The target is a nuclear transport factor 2 family protein.

Target sequence: MPQTITQTVTDYVHAMAYADEGLMRDVFDPRASIVGTFEGEIEWLSLEDFVDQMRKSERGLPDHDPAFEIMGIDKEGDSASVKLTTRFDGMDFYEYLSLLERDGSWSIVHKLYHIKP

Starting binder sequence: SLEAALRARGYRSKFFGIRLLKEAIAEKGGVSEEEAREKMRAFKKVFMASDIRNLREQIELLRRFVEESLGVSEEEAEELMERGFERLMRKEAQ

Folding the sequences together gives this model.
């Protein structure tokens, strides 16, 4: 089956939770960017920067399955945006993903995150 | 130990390192919020330039950064990080 939007988002969440570089590269377009504000500073990462940060993380099984919820999917043809909540590293996030369909599969081209207080 | 406590809670990314640095700076005192942000930016740059691969190495990198950045001994840096972690945990419990 081609990669659905929901499967791409689920794989992304698992890649984050498990620090799985290969899976992260599978769900992101290589030209993607990751943007958000952390501790008052704008973070604007290439996929390479994002994966490099993950690579420096401890590899291993998470303590439990990752908690996330897809709040909405807006799809128009081969374009989509997804809003979800996630929990990672003791923090709760709103995340906004932009996706494109290419060759029968959905890939993330942009992640915008907001850390909930 | 700090490493054991972090592993037990599943903390393993740059976010914990930066958050811990913020709290260690607060424990030391005498650093403005702007200066603290500058130090956190500097640490992120050091982290990104490093070749560390695990939590223990990140903790060691952070300790060395605290020593140099705050002008303290290895022992004081470790103490600041431990107290900083306790601050972080209290904030999360609230």
């Amino acid at each position: 089956m081609p990669q659905t939007i929901t499967q791409t988002v689920t794989d992304y969440v698992h890649a984050m939770a498990y620090a799985d570089e290969g899976l992260m590269r599978d769900v992101f377009d290589p030209r993607a960017s990751i943007v958000g504000t952390f501790e008052g500073e704008i973070e604007w990462l290439s996929l390479e920067d994002f994966v490099d940060q993950m690579r420096k993380s401890e590899r291993g099984l998470p303590d439990h399955d990752p908690a996330f919820e897809i709040m909405g999917i807006d799809k128009e043809g081969d374009s989509a945006s997804v809003k979800l909540t996630t929990r990672f590293d003791g923090m709760d996030f709103y995340e906004y993903l932009s996706l494109l369909e290419r060759d029968g599969s959905w890939s993330i081209v942009h992640k915008l995150y907001h850390i909930k207080p | 130990s700090l490493e054991a406590a972090l592993r037990a809670r599943g903390y393993r990314s740059k976010f914990f390192g930066i958050r811990l640095l913020k709290e260690a700076i607060a424990e030391k005192g005498g650093v403005s919020e702007e200066e603290a942000r500058e130090k956190m930016r500097a640490f992120k740059k050091v982290f990104m330039a490093s070749d560390i691969r695990n939590l223990r190495e990140q903790i060691e990198l952070l300790r060395r950064f605290v020593e140099e950045s705050l002008g303290v001994s290895e022992e004081e840096a470790e103490e600041l990080m431990e107290r900083g972690f306790e601050r972080l945990m209290r904030k999360e419990a609230q």

The structures here are computed rather than measured, so every effect on binding is a prediction.

## Step 1: Positions 22 and 40

The binder gets two swaps, K to Q at position 22 and M to Q at position 40. Both old residues rest against target E39, and K22 forms a salt bridge with it.

The result is a predicted loss, so the starting design stays. No reliable pose emerges, but neutral glutamine cannot replace the salt bridge, which may be part of the cost.

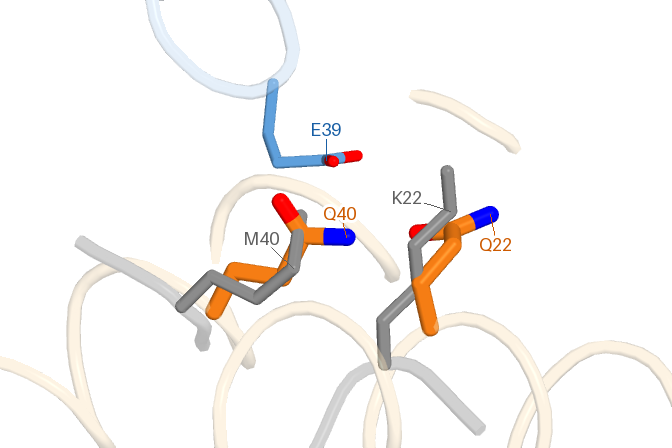
K to Q at position 22 and M to Q at position 40 beside target E39, with old side chains gray, new ones orange and target residues blue. Throughout, dashed lines are the polar contacts of just the one model drawn; some don't hold up in repeat predictions, and the text doesn't count them.

## Step 2: Positions 12, 41 and 44

Next come R to W at position 12, R to N at position 41 and K to D at position 44. Loop residue R12 hydrogen-bonds to target A17, S57, E58 and D89, while R41 and K44 in helix 3 form salt bridges with target E41 and E43.

The modelled interaction gets much weaker, and the swaps are dropped. The binder's placement is uncertain, though removing two positive charges and adding a negative one near glutamates plausibly hurts.

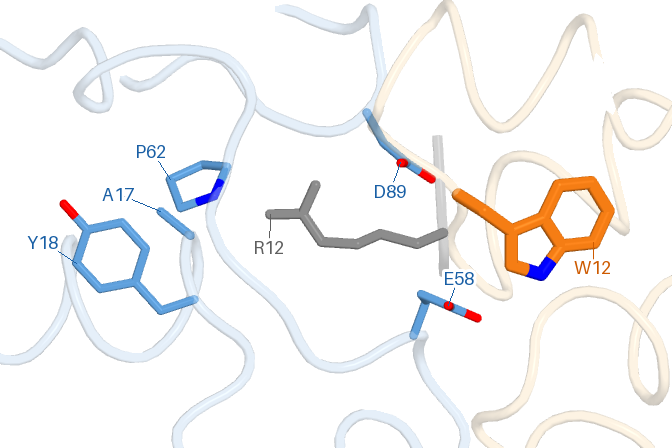
R to W at position 12, overlaid on the earlier pose, with target A17, Y18, E58, P62 and D89.

## Step 3: Positions 12 and 54

This step pairs R to G at position 12 with N to S at position 54. R12 bonds to target A17 through its side chain and to S57, E58 and D89 through its backbone. N54 only grazes target K56 and E58.

The pair gives a predicted gain and becomes the best design so far. G12 keeps the backbone bonds to target S57 and D89, and S54 settles against target E58. Glycine's flexibility may help the loop fit, although either swap could be responsible.

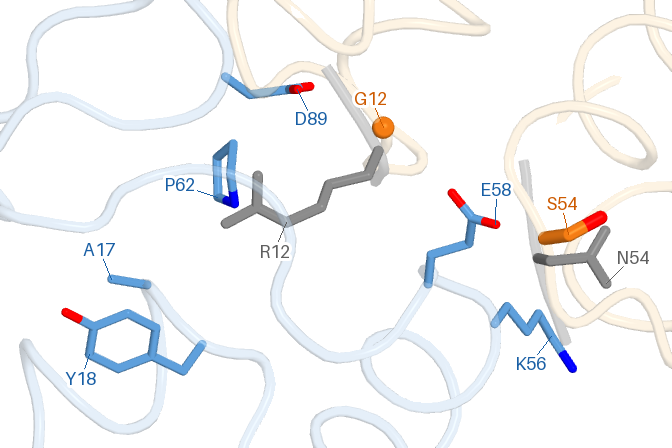
R to G at position 12 and N to S at position 54, with target A17, K56, E58 and D89.

## Step 4: Positions 9 and 15

The swaps are R to I at position 9 and F to V at position 15. R9 has no lasting target contact, whereas F15 in helix 2 nestles against target F38, M91 and F93.

A large predicted loss rules this variant out. There is no dependable pose to inspect, but valine is probably too small to cover that hydrophobic patch.

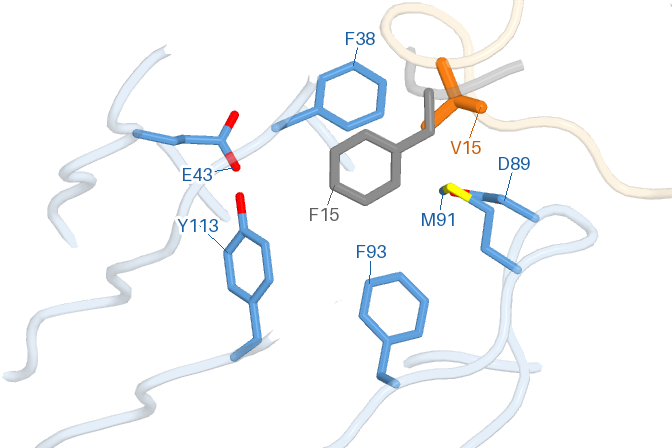
F to V at position 15, with target F38, M91, F93 and Y113.

## Step 5: Positions 12 and 18

Here G to N at position 12 joins I to M at position 18. The G12 backbone bonds to target S57 and D89, and I18 in helix 2 leans on target F38.

The swaps are expected to reduce affinity and are left behind. Those contacts survive, and N12 even adds a hydrogen bond to the target E58 backbone, so the contacts alone don't explain the loss.

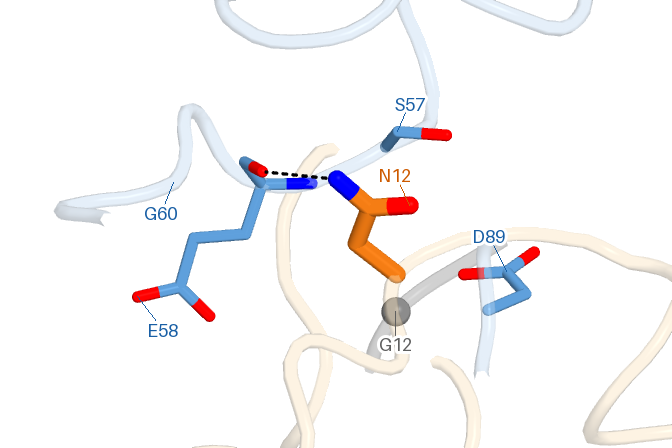
G to N at position 12, with target S57, E58, G60 and D89.

## Step 6: Positions 11 and 18

This variant carries Y to F at position 11 and I to L at position 18. Y11 lies against target D89 and G90, and I18 against target F38.

Predicted affinity falls sharply, and neither swap stays. L18 still reaches target F38, but F11 only skims its partners. Binder S13 also loses contact with target F88, and binder F16 its backbone bond to target D89, suggesting that even conservative swaps can shift this segment.

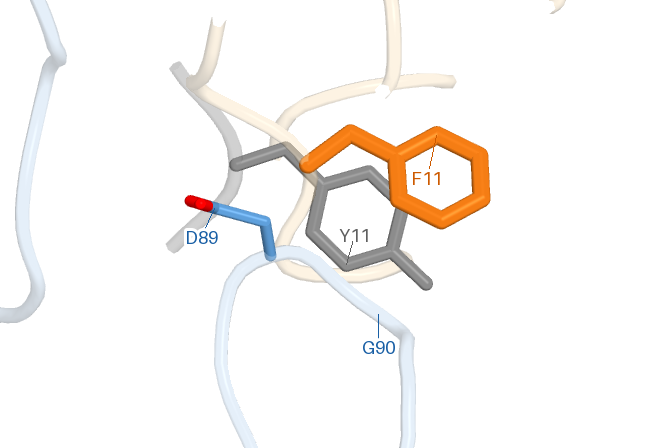
Y to F at position 11, with target D89 and G90.

## Step 7: Positions 15, 44 and 53

Three swaps arrive together: F to W at position 15, K to L at position 44 and R to A at position 53. F15 sits on the hydrophobic patch, K44 pairs with target E43, and R53 touches the like-charged target R55.

The modelled interaction becomes far weaker, so all three are discarded. With no trustworthy pose, one guess is that tryptophan fits poorly in a space that suits phenylalanine.

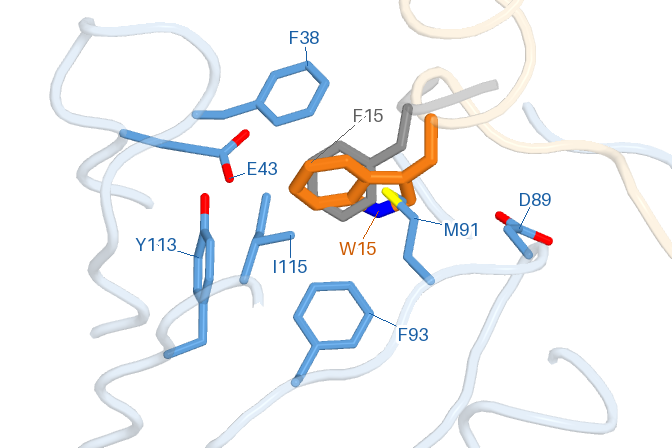
F to W at position 15, with target F38, M91, F93, Y113 and I115.

## Step 8: Positions 9 and 18

Now R to S at position 9 accompanies I to V at position 18. R9 has no stable partner on the target, while I18 touches target F38.

The outcome is a large predicted loss, and the best design so far stands. S9 stays unengaged and V18 still meets target F38, but binder R41 loses its packing against target E41. Isoleucine's exact shape may matter, though no step changes it alone.

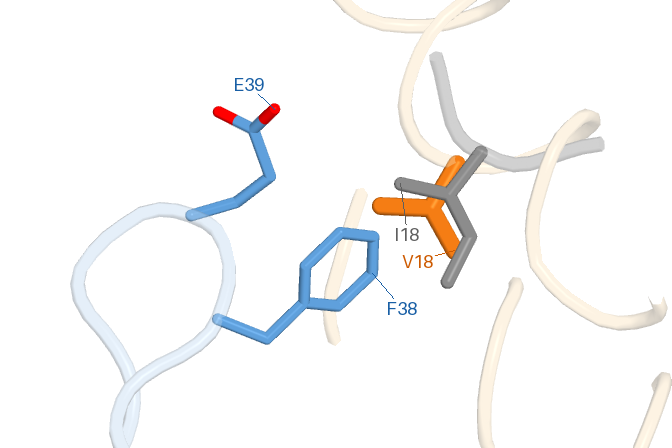
I to V at position 18, with target F38 and E39.

## Step 9: Positions 7, 13 and 44

The swaps are R to Y at position 7, S to W at position 13 and K to T at position 44. R7 and K44 form salt bridges with target E58 and E43. S13 tucks against target F88 and hydrogen-bonds to target D89.

This combination is expected to reduce affinity and is set aside. Both bridges vanish, Y7 moves onto target G60, and W13 merely brushes target S57. Tryptophan probably cannot enter the space that serine occupies.

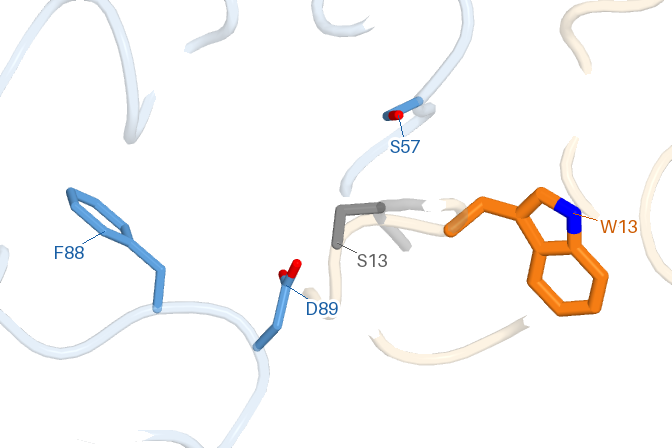
S to W at position 13, with target S57, F88 and D89.

## Step 10: Positions 19 and 22

Helix 2 receives R to K at position 19 and K to R at position 22. R19 lies across target F38 and M91 and bonds to the target D89 backbone, while K22 pairs with target E39.

Although the charges are preserved, the predicted loss is large and the pair is rejected. The binder has no clear placement, but the result suggests that side-chain shape matters at one or both positions.

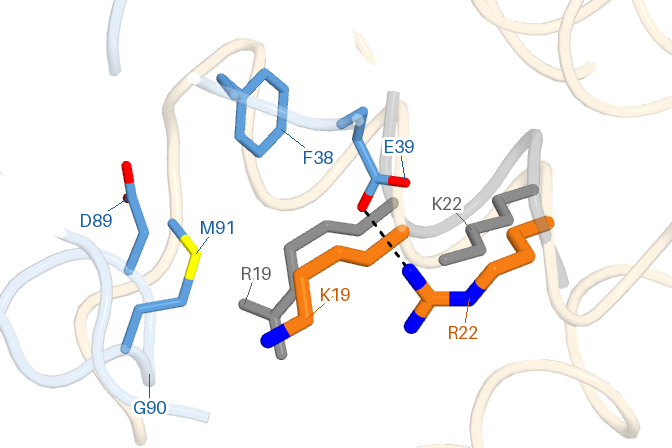
R to K at position 19 and K to R at position 22, with target F38, E39, D89 and M91.

## Step 11: Positions 7 and 40

This step combines R to D at position 7 with M to L at position 40. R7 in helix 1 forms a salt bridge with target E58, and M40 touches target E39.

Modelled binding weakens greatly, so neither is kept. The pose is unresolved, though aspartate would likely turn the attraction to target E58 into repulsion.

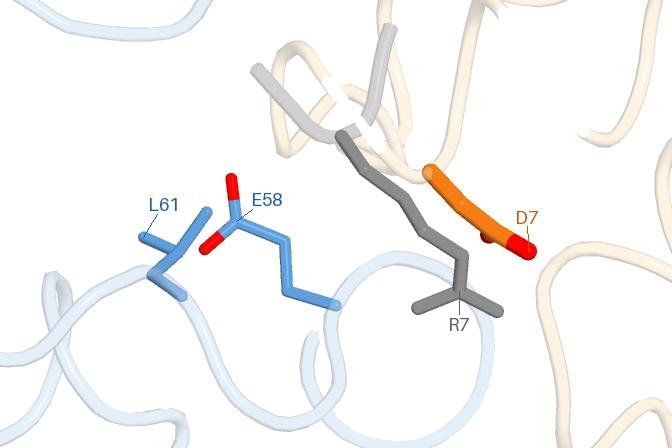
R to D at position 7, with target E58 and L61.

## Step 12: Positions 19 and 53

Two arginines change: R to L at position 19 and R to Q at position 53. R19 contacts target F38, M91 and D89, while R53 sits against target R55.

A predicted loss leaves the best design so far in place. L19 touches target F38 and E39 but misses M91 and D89, and binder G12 and F16 also lose their bonds to target D89. That may outweigh the relief of repulsion at position 53 and new bonds elsewhere to the target K56 and E58 backbones.

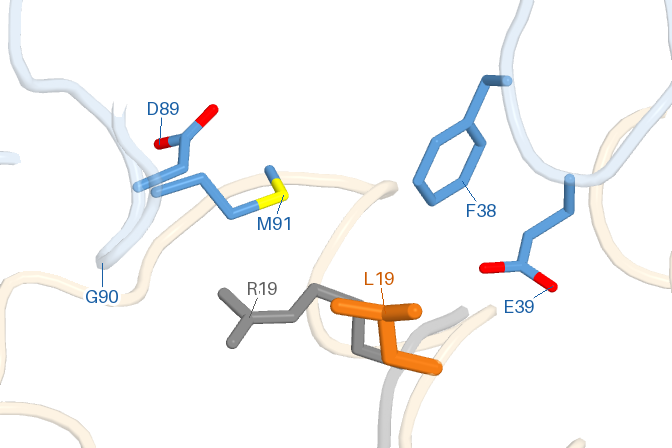
R to L at position 19, with target F38, E39, D89 and M91.

## Step 13: Positions 13 and 52

Next are S to K at position 13 and I to Y at position 52. S13 fits against target F88 and D89, while I52 makes only glancing contact with target R55 and K56.

The swaps are expected to reduce affinity substantially and go no further. No convincing pose results. Crowding at position 13 is a plausible cause, even though lysine's charge complements target D89.

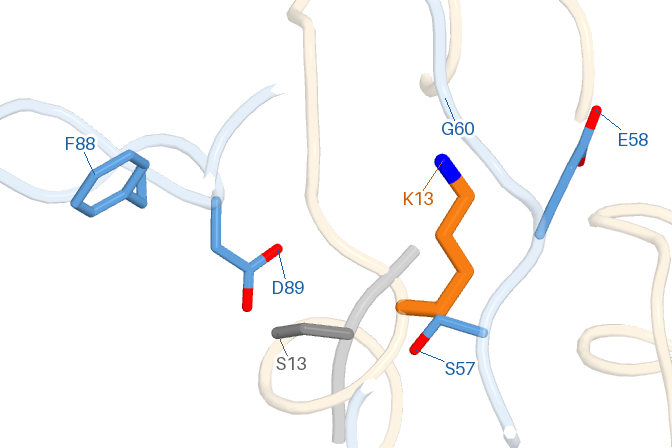
S to K at position 13, with target S57, E58, F88 and D89.

## Step 14: Positions 12 and 41

Here G to A at position 12 comes with R to S at position 41. G12 makes backbone bonds to target S57 and D89, and R41 forms a salt bridge with target E41.

The modelled interaction gets weaker, and both are dropped. A12 trades its bonds for one to the target E58 backbone, while S41 offers target E41 only a hydrogen bond. Either a less flexible loop or the missing charge could account for it.

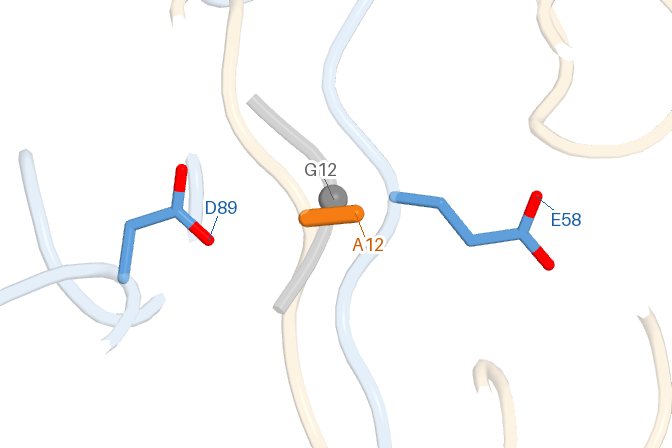
G to A at position 12, with target E58 and D89.

## Step 15: Positions 12, 16 and 19

This variant has G to A at position 12, F to A at position 16 and R to Y at position 19. All three old residues hydrogen-bond to target D89, and R19 also covers target F38 and M91.

The predicted loss is large, so nothing carries forward. The pose is too uncertain to read, but disturbing several partners of target D89 at once may be costly.

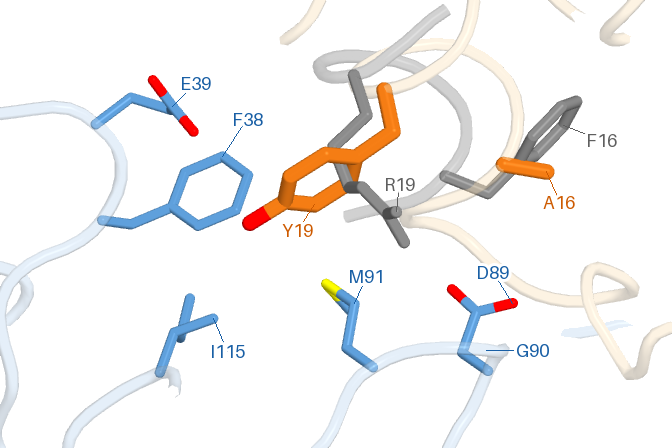
R to Y at position 19 and F to A at position 16, with target F38, D89, G90 and M91.

## Step 16: Positions 13 and 50

The swaps are S to N at position 13 and S to E at position 50. S13 contacts target F88 and D89, and the S50 backbone bonds to target K56.

Predicted affinity drops, and both serines stay. E50 preserves its backbone bond. N13 still hydrogen-bonds to target D89 through its side chain, but loses its backbone bond and its contact with target F88, again hinting at limited room.

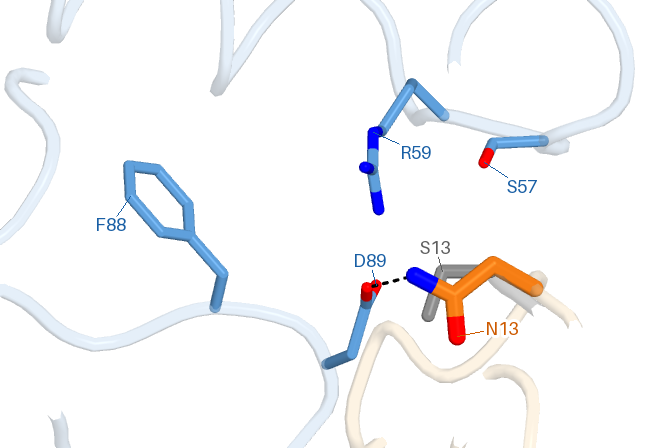
S to N at position 13, with target S57, R59, F88 and D89.

## Step 17: Positions 7 and 11

Now R to I at position 7 joins Y to N at position 11. R7 pairs with target E58, and Y11 rests on target D89 and G90.

The modelled interaction is much weaker, and the variant is discarded. I7 finds no steady partner, N11 hardly reaches the target, and binder G12 loses its bond to target D89. The salt bridge and the ring may both help hold the loop in place.

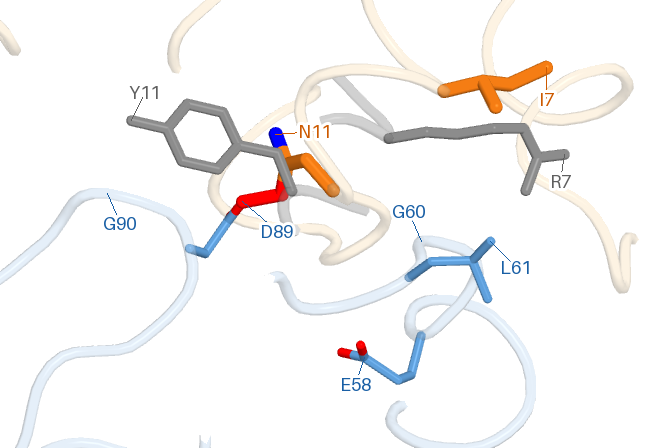
Y to N at position 11 and R to I at position 7, with target E58, G60, D89 and G90.

## Step 18: Positions 14, 16 and 54

This step makes K to M at position 14, F to G at position 16 and S to N at position 54. K14 forms a salt bridge with target E43 and a hydrogen bond with target Q53. The F16 backbone bonds to target D89, and S54 touches target E58.

Together they are expected to enhance affinity, making this the best design so far. M14 lies against target Q53, G16 keeps the backbone bond, and the restored N54 makes only light contact.

Binder G10 and G12 gain backbone bonds to target D89 and E58, and binder S13 turns its side-chain bond from target D89 to S57. A better-seated loop may make up for losing both salt bridges to target E43 and the bond from binder R19 to target D89. No single swap can take the credit.

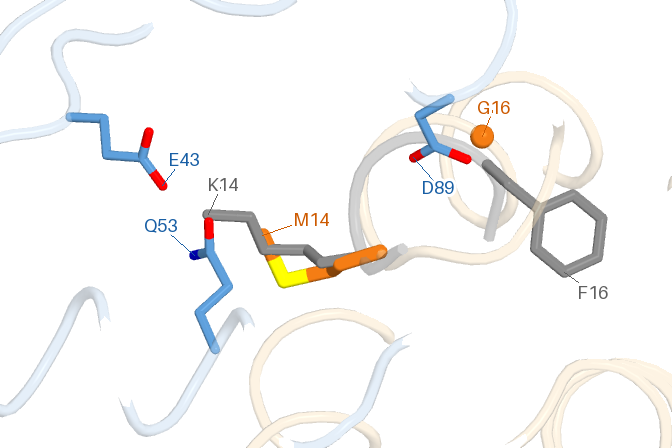
K to M at position 14 and F to G at position 16, with target E43, Q53 and D89.

## Step 19: Positions 13 and 52

The swaps are S to A at position 13 and I to V at position 52. S13 now hydrogen-bonds to target S57 as well as contacting F88 and D89, while I52 grazes target R55 and K56.

The modelled interaction gets stronger, and both are kept. A13 gives up the bond to target S57 but retains its other contacts, suggesting that small size matters more than the hydroxyl. V52 settles onto target K56, whose backbone gains a hydrogen bond from binder Q58. Either swap may contribute.

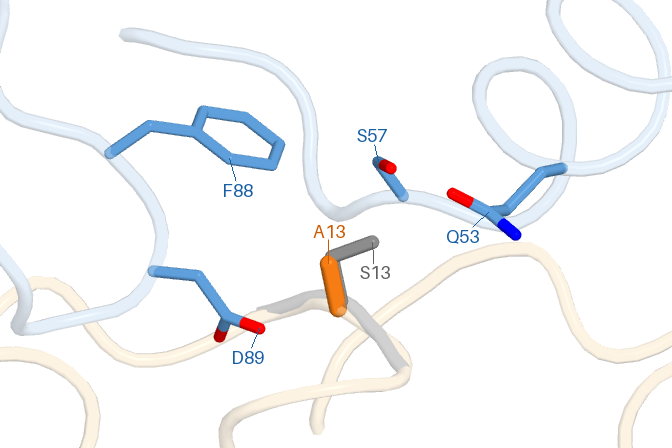
S to A at position 13, with target Q53, S57, F88 and D89.

## What this target wants

The best design overall comes from step 19, with a large predicted gain over the start. It carries R to G at position 12, S to A at position 13, K to M at position 14, F to G at position 16 and I to V at position 52.

Final binder sequence: SLEAALRARGYGAMFGGIRLLKEAIAEKGGVSEEEAREKMRAFKKVFMASDVRNLREQIELLRRFVEESLGVSEEEAEELMERGFERLMRKEAQ

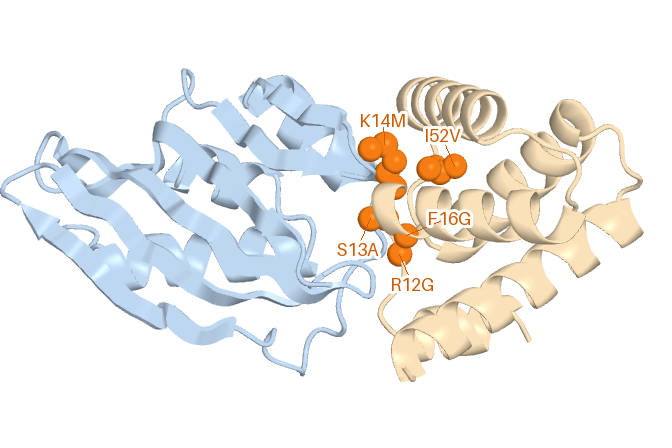
The final complex, with the target pale blue, the binder pale orange and side chains that differ from the start as orange spheres.

The predictions favor a binder whose backbone, from positions 10 to 16, hydrogen-bonds to target E58, D89 and G90. Small residues suit this stretch, with glycine at 12 and 16 and alanine at 13, alongside tyrosine at 11.

The target's hydrophobic patch around F38 and M91 is best served in these models by binder F15, I18 and R19. Nearby, they favor positive charges at binder R7, K22 and R41, facing target E58, E39 and E41, while the salt bridges to target E43 appear dispensable. Nonpolar M14 and V52 add packing against target Q53 and K56.

The predictions argue against bulk at positions 12 and 13, removing the charges at 7, 22 and 41, and even similar-looking replacements at 11, 15, 18 and 19. Because every step changes several residues, these preferences are inferred from combinations of swaps.